Biochemist: The target is the alpha-type protein kinase domain of Dictyostelium discoideum myosin heavy chain kinase B.

Target sequence: DPYTTTAQWTCTATLVKVEPVPFAEGAFRKAYHTLDLSKSGASGRYVSKIGKKPTPRPSYFEDVKMQMIAKKWADKYNSFKPPKKIEFLQSCVLEFVDRTSSDLICGAEPYVEGQYRKYNNNSGFVSNDERNTPQSFSHFTYEHSNHQLLIIDIQGVGDHYTDPQIHTYDGVGFGIGNLGQKGFEKFLDTHKCNAICQYLNLQSI

Starting nanobody, numbered sequentially like the target: QLQLVESGGGLVQAGGSMRLSCAASRNIIGYELGWHRQAPGKQRELVAKILSSLTIYADSVKGRFTISRDNTKNTVYLQMNSLKVEDTAVYYCAAESILSLDYYWGQGTQVTVSS

This is the structural model for those sequences.
């Protein structure tokens, strides 16, 4: 991506190769293997995520901001020395300056090898066969934001997470997936406090 | 914009105590709050921060300083006990929005610890 331009962002130019055939597909986006030609080996491997339908340019920046907030909350969580530390991948926006098509912009993040899993979602799903960490992290964000924020859609490879959703008390911001207080209710309906919640002295819910 | 105003600084003898206050211009419930300090010729460093009821302290102040917040008064405090000459610095109040990550600083208050 040659250029990213925003007031509070850093912008660099680089050459990338994006594979023409996606390797994965979700409800709203397709994922493509991508190489940053300025780097070698694993550090140059990325995933580009392109909307299936025309997507407004601001939405790509909002998704990166949401993941950045989640990454900051993971840092807060880790500072209280949970049994397992977590990390949200550092995402970015790629903007293609040498194209004239509707595919001029996408999201990107480092590629992580391994089995991708979804540990919970924005509608109350909780995986039965995963560790306690995803649920305890979501609970931590709810409690220590004084019930103003809940980070959900915890998914990724091991303890490396990506593509979170944030619910807020007022339902404002963070895209169509912000269900507001209904999102809080769905989490509370299915969440069962676990040993990590107790270790962190989170209030039983 | 959130405005932060520190008070309570001044001159104190080593071994003494002092309490700093930081008044916010609006509701602080949506913020992580903290105190930083900067001694002459040195970089600003974290002293303590508080996220809801959770606290973190720099190793150099653990057991001597206590951060607290009063959400009804929109105020955060730093109780400093067993003061050392090394604690001499300008102390800054800081707030970080939990939703936007916007970050705010106060003007600072001088704390001078004499031997």
């Amino acid at each position: 991506d040659p250029y990213t331009t925003t007031a509070q962002w850093t912008c660099t130019a680089t050459l990338v190769k994006v594979e023409p055939v996606p390797f994965a597909e979700g409800a709203f986006r397709k994922a493509y293997h991508t190489l940053d030609l300025s780097k070698s080996g694993a550090s140059g491997r990325y995933v580009s995520k392109i909307g299936k339908k025309p997507t407004p340019r601001p939405s790509y920046f909002e998704d990166v901001k949401m993941q950045m907030i989640a990454k900051k909350w993971a840092d807060k969580y880790n500072s209280f020395k949970p049994p397992k530390k977590i990390e949200f991948l550092q995402s970015c926006v790629l903007e293609f300056v040498d194209r004239t098509s509707s595919d001029l912009i996408c999201g990107a993040e480092p590629y992580v090898e391994g089995q991708y899993r979804k540990y919970n979602n924005n509608s109350g799903f909780v995986s039965n066969d995963e560790r306690n960490t995803p649920q305890s992290f979501s609970h931590f964000t709810y409690e220590h934001s004084n019930h103003q924020l809940l980070i959900i859609d915890i998914q990724g490879v091991g303890d490396h997470y990506t593509d979170p959703q944030i619910h807020t008390y007022d339902g404002v911001g963070f895209g169509i997936g912000n269900l507001g207080q209904k999102g809080f209710e769905k989490f509370l309906d299915t969440h069962k406090c676990n040993a990590i919640c107790q270790y962190l002295n989170l209030q039983s819910i | 914009q959130l405005q932060l105003v520190e008070s309570g600084g001044g001159l104190v003898q080593a071994g003494g105590s002092m309490r700093l206050s930081c008044a916010a211009s609006r509701n602080i419930i949506g913020y992580e709050l903290g105190w930083h300090r900067q001694a002459p010729g040195k970089q600003r460093e974290l002293v303590a921060k508080i996220l809801s009821s959770l606290t973190i302290y720099a190793d150099s102040v653990k057991g001597r300083f206590t951060i607290s917040r009063d959400n009804t008064k929109n105020t955060v405090y730093l109780q400093m006990n067993s003061l050392k000459v090394e604690d001499t610095a300008v102390y800054y109040c800081a707030a970080e929005s939990i939703l936007s990550l916007d970050y705010y600083w106060g003007q600072g208050t001088q704390v001078t610890v004499s031997s």

All structures here are computed models, and the binding outcomes are predictions drawn from them rather than measurements.

What does L54D do to the nanobody?

Structural biologist: Leu54, in CDR2, rests against the target's Phe80, Phe140 and His144. The mutant ranks far lower than the start and is dropped. The model cannot place it reliably, so its contacts are uncertain, but a charged carboxylate probably suits that aromatic patch poorly.

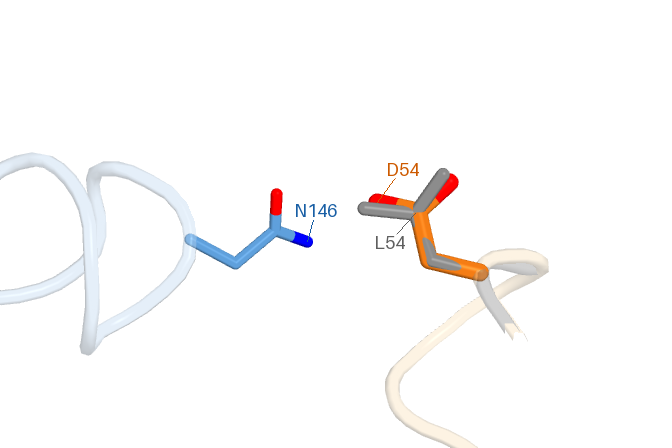
L54D near target Asn146, with the old binder laid onto the new pose, the old side chain gray, the new one orange and the target blue. Each close-up shows one of several predicted models, with close polar atoms joined by dashes; the description keeps to bonds found in a majority of the models.

Biochemist: What about S53R with I56Y?

Structural biologist: In CDR2, Ser53 grazes target His144, while Ile56 meets target Ser79 and Phe80. The pair ranks about level with the start, which stays. Arg53 forms a salt bridge with target Glu143 and Tyr56 keeps the Phe80 contact, but binder Glu96 loses its bridge to target Lys72. Gains and losses may cancel.

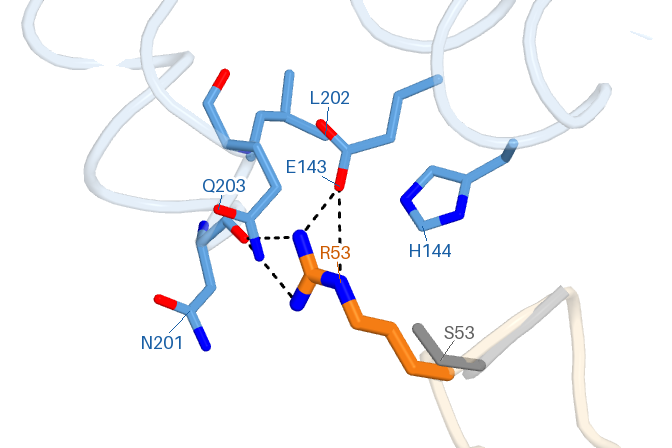
S53R with target Glu143, His144, Asn201 and Gln203.

Biochemist: How do I29S and I98F fare together?

Structural biologist: Ile29 in CDR1 touches target Asn146, and Ile98 in CDR3 lies against target Trp73 and Ser145. This mutant comes out ahead in the prediction and becomes the best design so far. Ser29 makes no lasting contact, Phe98 keeps the same partners, and the nearby CDR3 backbone gains hydrogen bonds to target Lys72. The ring may seat the loop better, though this comparison cannot separate the mutations.

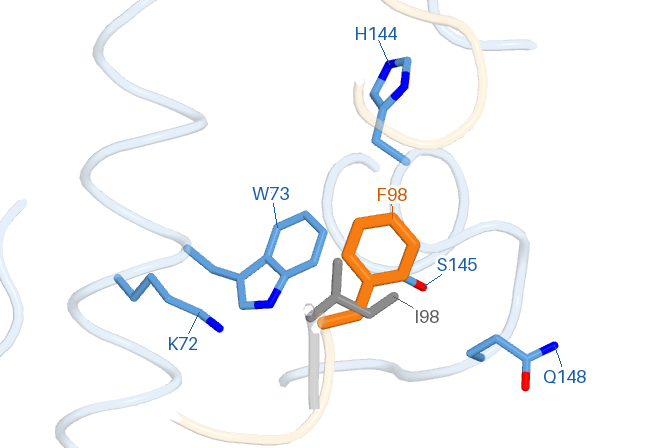
I98F with target Lys72, Trp73 and Ser145.

Biochemist: And if S29I puts the isoleucine back?

Structural biologist: Ser29 has no regular partner on the target. The reversal is superior by the score and is kept. Ile29 regains a backbone hydrogen bond to target Asn146 and leans on both that residue and Gln148, probably steadying CDR1. Only I98F now differs from the start, so that mutation is favorable on its own.

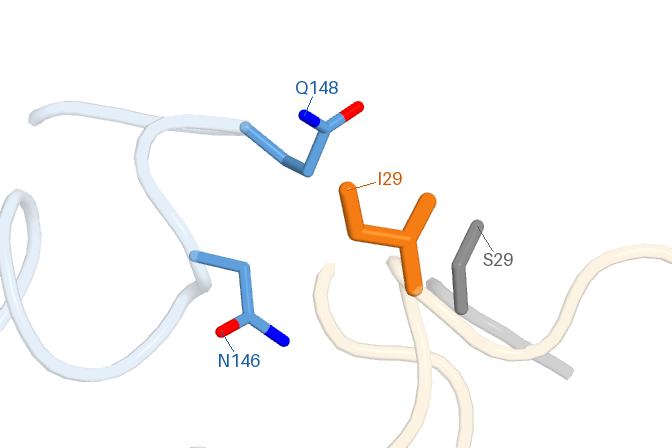
S29I with target Asn146 and Gln148.

Biochemist: What happens with Y104Q?

Structural biologist: Tyr104 in CDR3 sits against target Thr4. The ranking hardly moves, so tyrosine stays. Gln104 preserves the contact and adds a hydrogen bond to the threonine, suggesting that this spot does not require a ring.

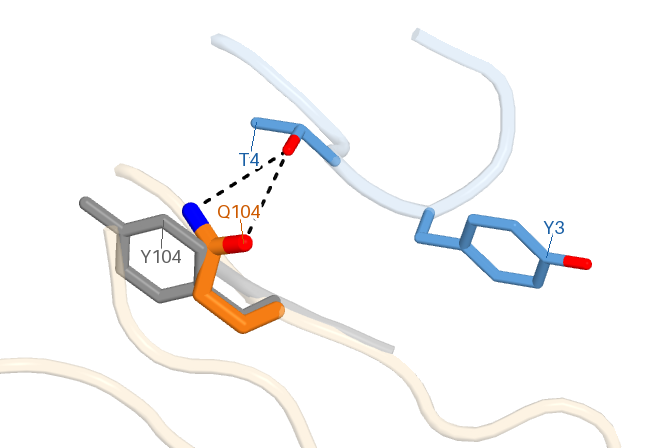
Y104Q with target Tyr3 and Thr4.

Biochemist: And G30L combined with F98L?

Structural biologist: Gly30 in CDR1 scarcely reaches target Gln148, while Phe98 contacts target Trp73 and Ser145. The mutant ranks higher, and both mutations carry forward. Leu30 now lies against Gln148, while Leu98 loses Ser145 but retains its packing and backbone hydrogen bond with Trp73. Leu30 plausibly fills space that glycine leaves empty, but neither mutation can claim the gain alone.

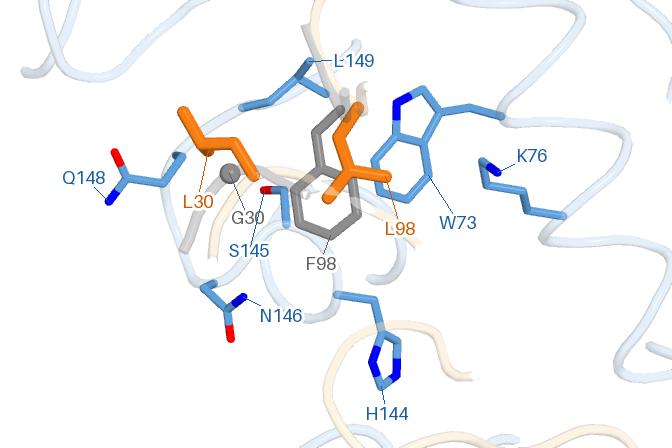
G30L and F98L with target Trp73, Ser145 and Gln148.

Biochemist: What does Y103V do?

Structural biologist: Tyr103 in CDR3 pairs with target Thr5 through a hydrogen bond between their backbones. The prediction is essentially a tie with the best design so far, and Tyr103 remains. Valine makes the same bond, which may explain why the side chain can change.

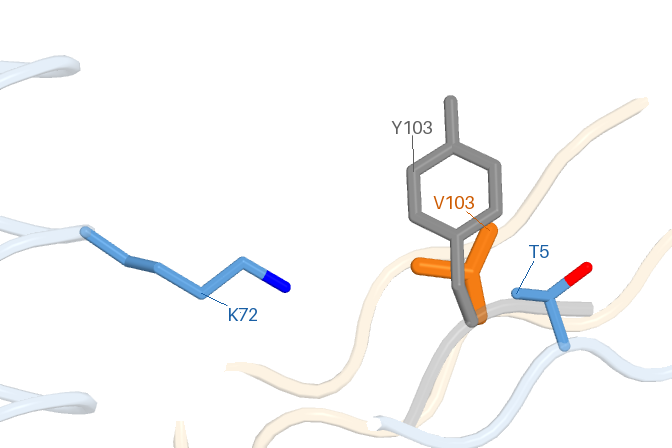
Y103V with target Thr5 and Lys72.

Biochemist: How about L54G?

Structural biologist: Leu54 still occupies the patch formed by target Phe80, Phe140 and His144. Glycine comes out behind and is set aside. It has no persistent contact, the nanobody shifts, and binder Ile29 and Leu30 lose target Asn146 and Gln148. The leucine seems to help position the whole binder.

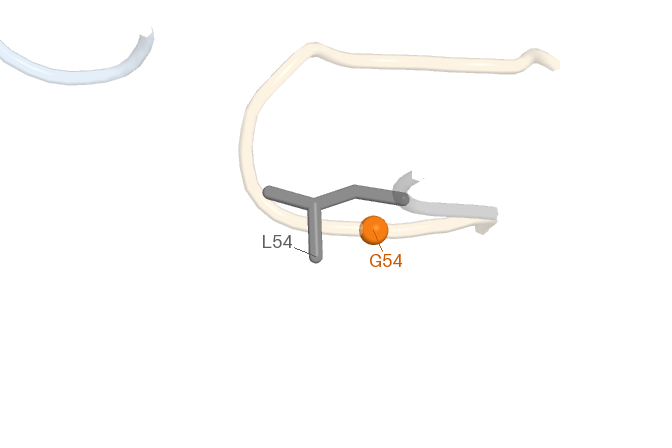
L54G, with the old binder laid onto the new pose.

Biochemist: Where does L98I land?

Structural biologist: Leu98 lies against target Trp73. The two isomers rank about equally, so leucine is retained. Ile98 keeps the packing and backbone bond to Trp73 and adds target Ser145. Several hydrophobic shapes appear to fit here, although phenylalanine outranks isoleucine in the starting sequence.

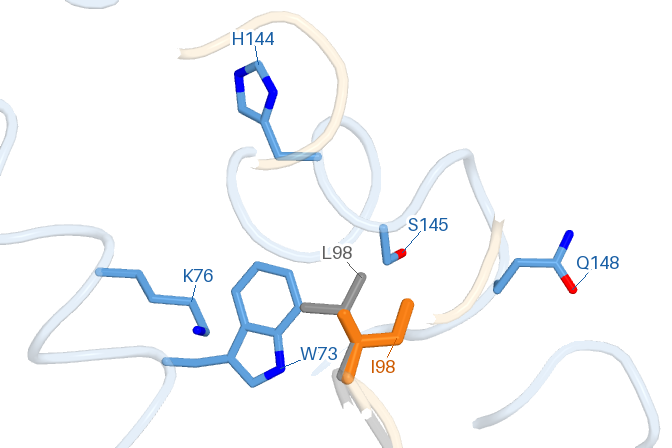
L98I with target Trp73, Lys76 and Ser145.

Biochemist: What about E96D?

Structural biologist: Glu96 in CDR3 forms salt bridges with Lys72 and Lys76 on a target helix. Aspartate comes out ahead and joins the best design so far. It keeps both bridges, and binder Glu32 now also packs against Lys76. Being one methylene shorter, it may hold the same charge in a better position, though its own contacts show no clear difference.

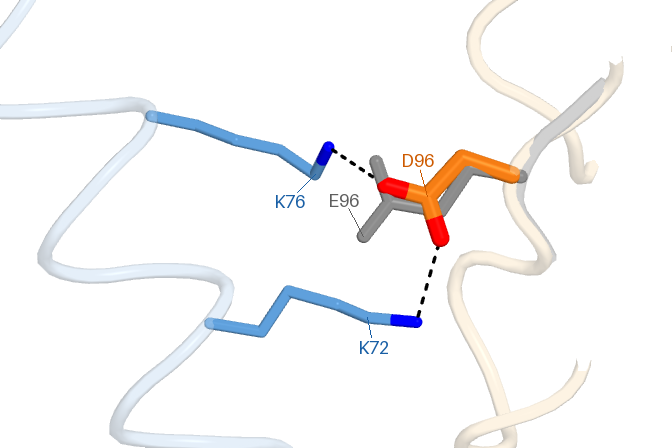
E96D with target Lys72 and Lys76.

Biochemist: With Asp96 in place, how does L54G fare?

Structural biologist: Leu54 has the same target partners, Phe80, Phe140 and His144. Here the mutant is far inferior by the score, and leucine stays. Gly54 makes no stable contact, and binder Leu51 loses target Trp73 and Lys76. Together with the aspartate result, this suggests that the patch needs nonpolar bulk.

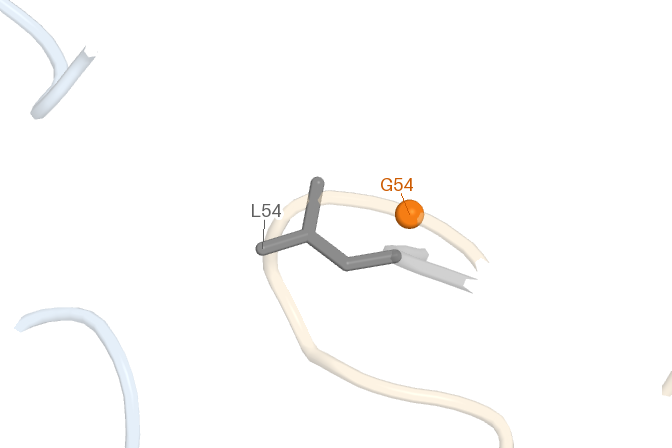
L54G in the Asp96 design, with the old binder laid onto the new pose.

Biochemist: What comes of L101Q with D102H?

Structural biologist: In CDR3, Leu101 touches target Ala7, Met68 and Ile69, and Asp102 hydrogen-bonds to target Thr6. The rank is about unchanged, and neither mutation is kept. Gln101 forms hydrogen bonds with target Gln8 and the Met68 backbone, while His102 makes only glancing contact and binder Tyr103 loses its backbone pairing. The new polar contacts may offset the losses.

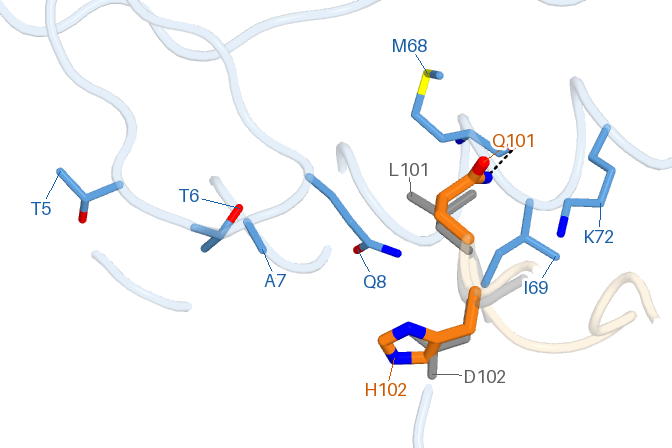
L101Q and D102H with target Thr6, Ala7, Gln8, Met68 and Ile69.

Biochemist: And L30I with S52H?

Structural biologist: Leu30 meets target Gln148, and Ser52 in CDR2 hydrogen-bonds to target His144. This pair comes out roughly even with the best design so far, which stands. Ile30 keeps its partner, and His52 adds hydrogen bonds to target Asn146 and the Glu143 backbone. Such bonds may bring little because they replace bonds to water.

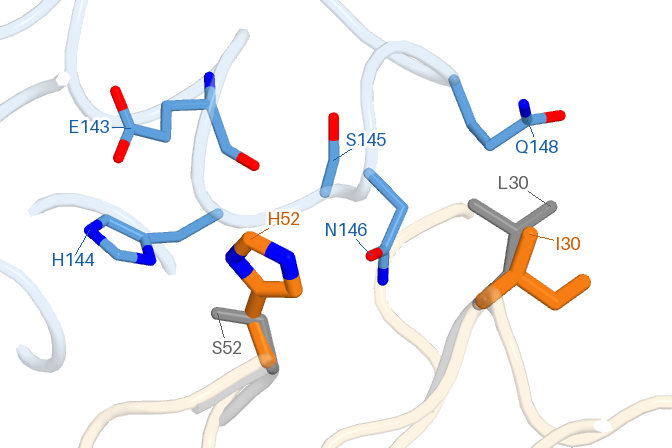
S52H and L30I with target Glu143, His144, Asn146 and Gln148.

Biochemist: How does I56F with Y104H compare?

Structural biologist: Ile56 contacts target Phe80, and Tyr104 contacts target Thr4. The score shows no real difference, so both original residues stay. Phe56 only brushes the target, while His104 keeps Thr4 and hydrogen-bonds to it, as glutamine does. Both positions look permissive.

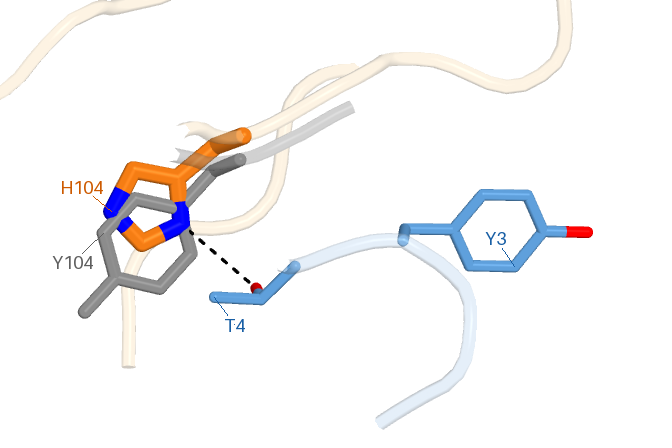
Y104H with target Tyr3 and Thr4.

Biochemist: What about I56N alone?

Structural biologist: Ile56 again starts against target Phe80. The mutant ranks much the same and is not adopted. Asn56 still touches the ring and adds a hydrogen bond to target Ser79. Position 56 probably lies at the rim of the aromatic patch, where a polar group is acceptable.

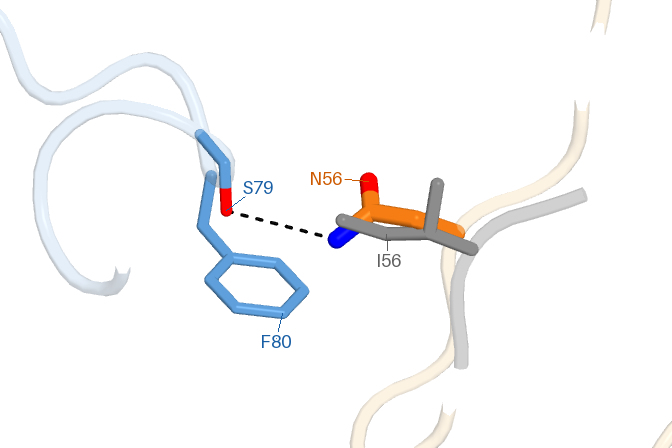
I56N with target Ser79 and Phe80.

Biochemist: What does L51Y do?

Structural biologist: Leu51 in CDR2 sits among target Trp73, Lys76, Phe140 and His144. Tyrosine falls far behind in the prediction, so leucine remains. Tyr51 keeps Trp73 and Lys76 and hydrogen-bonds to the His144 backbone, but no longer packs against Phe140 or His144. Binder Ser52 also loses its packing on His144. The longer, hydroxyl-tipped ring probably fits poorly between the target's helices.

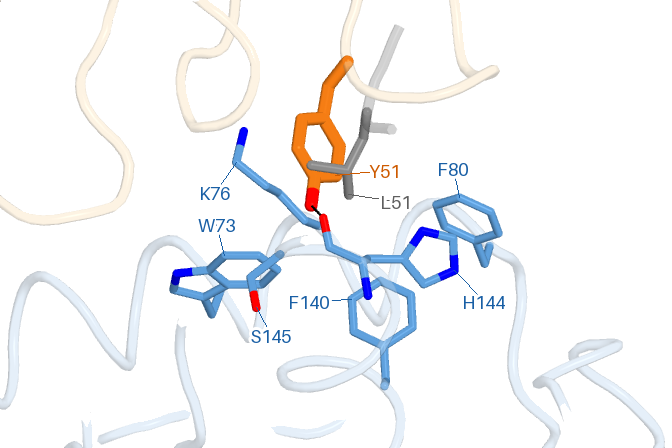
L51Y with target Trp73, Lys76, Phe140 and His144.

Biochemist: And L99Y with D102N?

Structural biologist: Leu99 in CDR3 rests on target Leu149, and Asp102 bonds to target Thr6. The result is close to a draw, and neither mutation carries forward. Both new side chains merely skim the target, while binder Leu101 gains target Lys65. The lost contacts may be minor, or compensated.

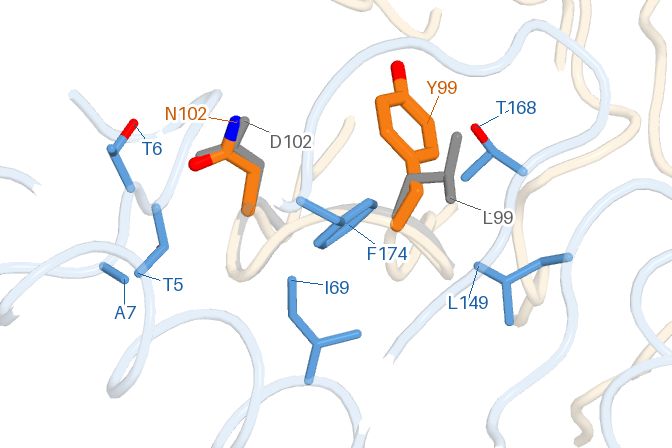
L99Y and D102N with target Thr6, Ile69, Leu149 and Phe174.

Biochemist: Which design ranks highest overall?

Structural biologist: The one carrying G30L, E96D and I98L relative to the start. It ranks far higher than the starting nanobody, and its interface is predicted with confidence.

Its sequence: QLQLVESGGGLVQAGGSMRLSCAASRNIILYELGWHRQAPGKQRELVAKILSSLTIYADSVKGRFTISRDNTKNTVYLQMNSLKVEDTAVYYCAADSLLSLDYYWGQGTQVTVSS

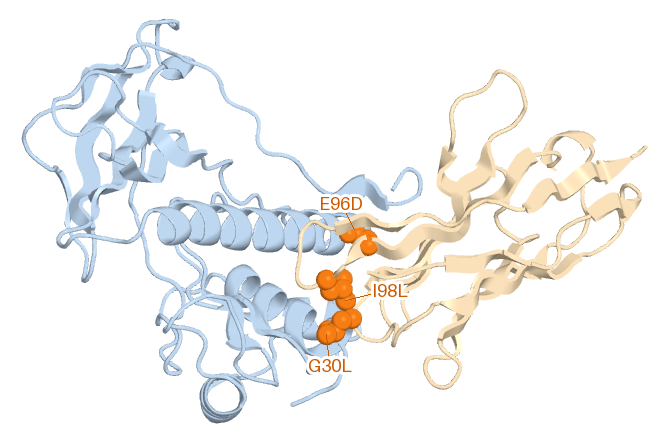
The whole final complex, with the target pale blue, the binder pale orange and side chains that differ from the start as orange spheres.

Biochemist: So what does this target want from a binder?

Structural biologist: The predictions favor leucines at binder positions 51 and 54, set against the aromatic surface of target Trp73, Phe80, Phe140 and His144. Beside that surface, target Lys72 and Lys76 pair with an acid at binder position 96, where aspartate outranks glutamate, and binder Glu32 also bridges to Lys76. A hydrophobic residue at 98 covers target Trp73. In CDR1, isoleucine at 29 and probably an aliphatic side chain at 30 suit the target loop bearing Asn146 and Gln148.

Binder positions 56, 103 and 104 tolerate the substitutions tried, and extra hydrogen bonds at 56 or 104 bring no clear gain in predicted binding. What the predictions most disfavor is disturbing the CDR2 leucines, whether with a bulky tyrosine at 51 or with a negative charge or a missing side chain at 54.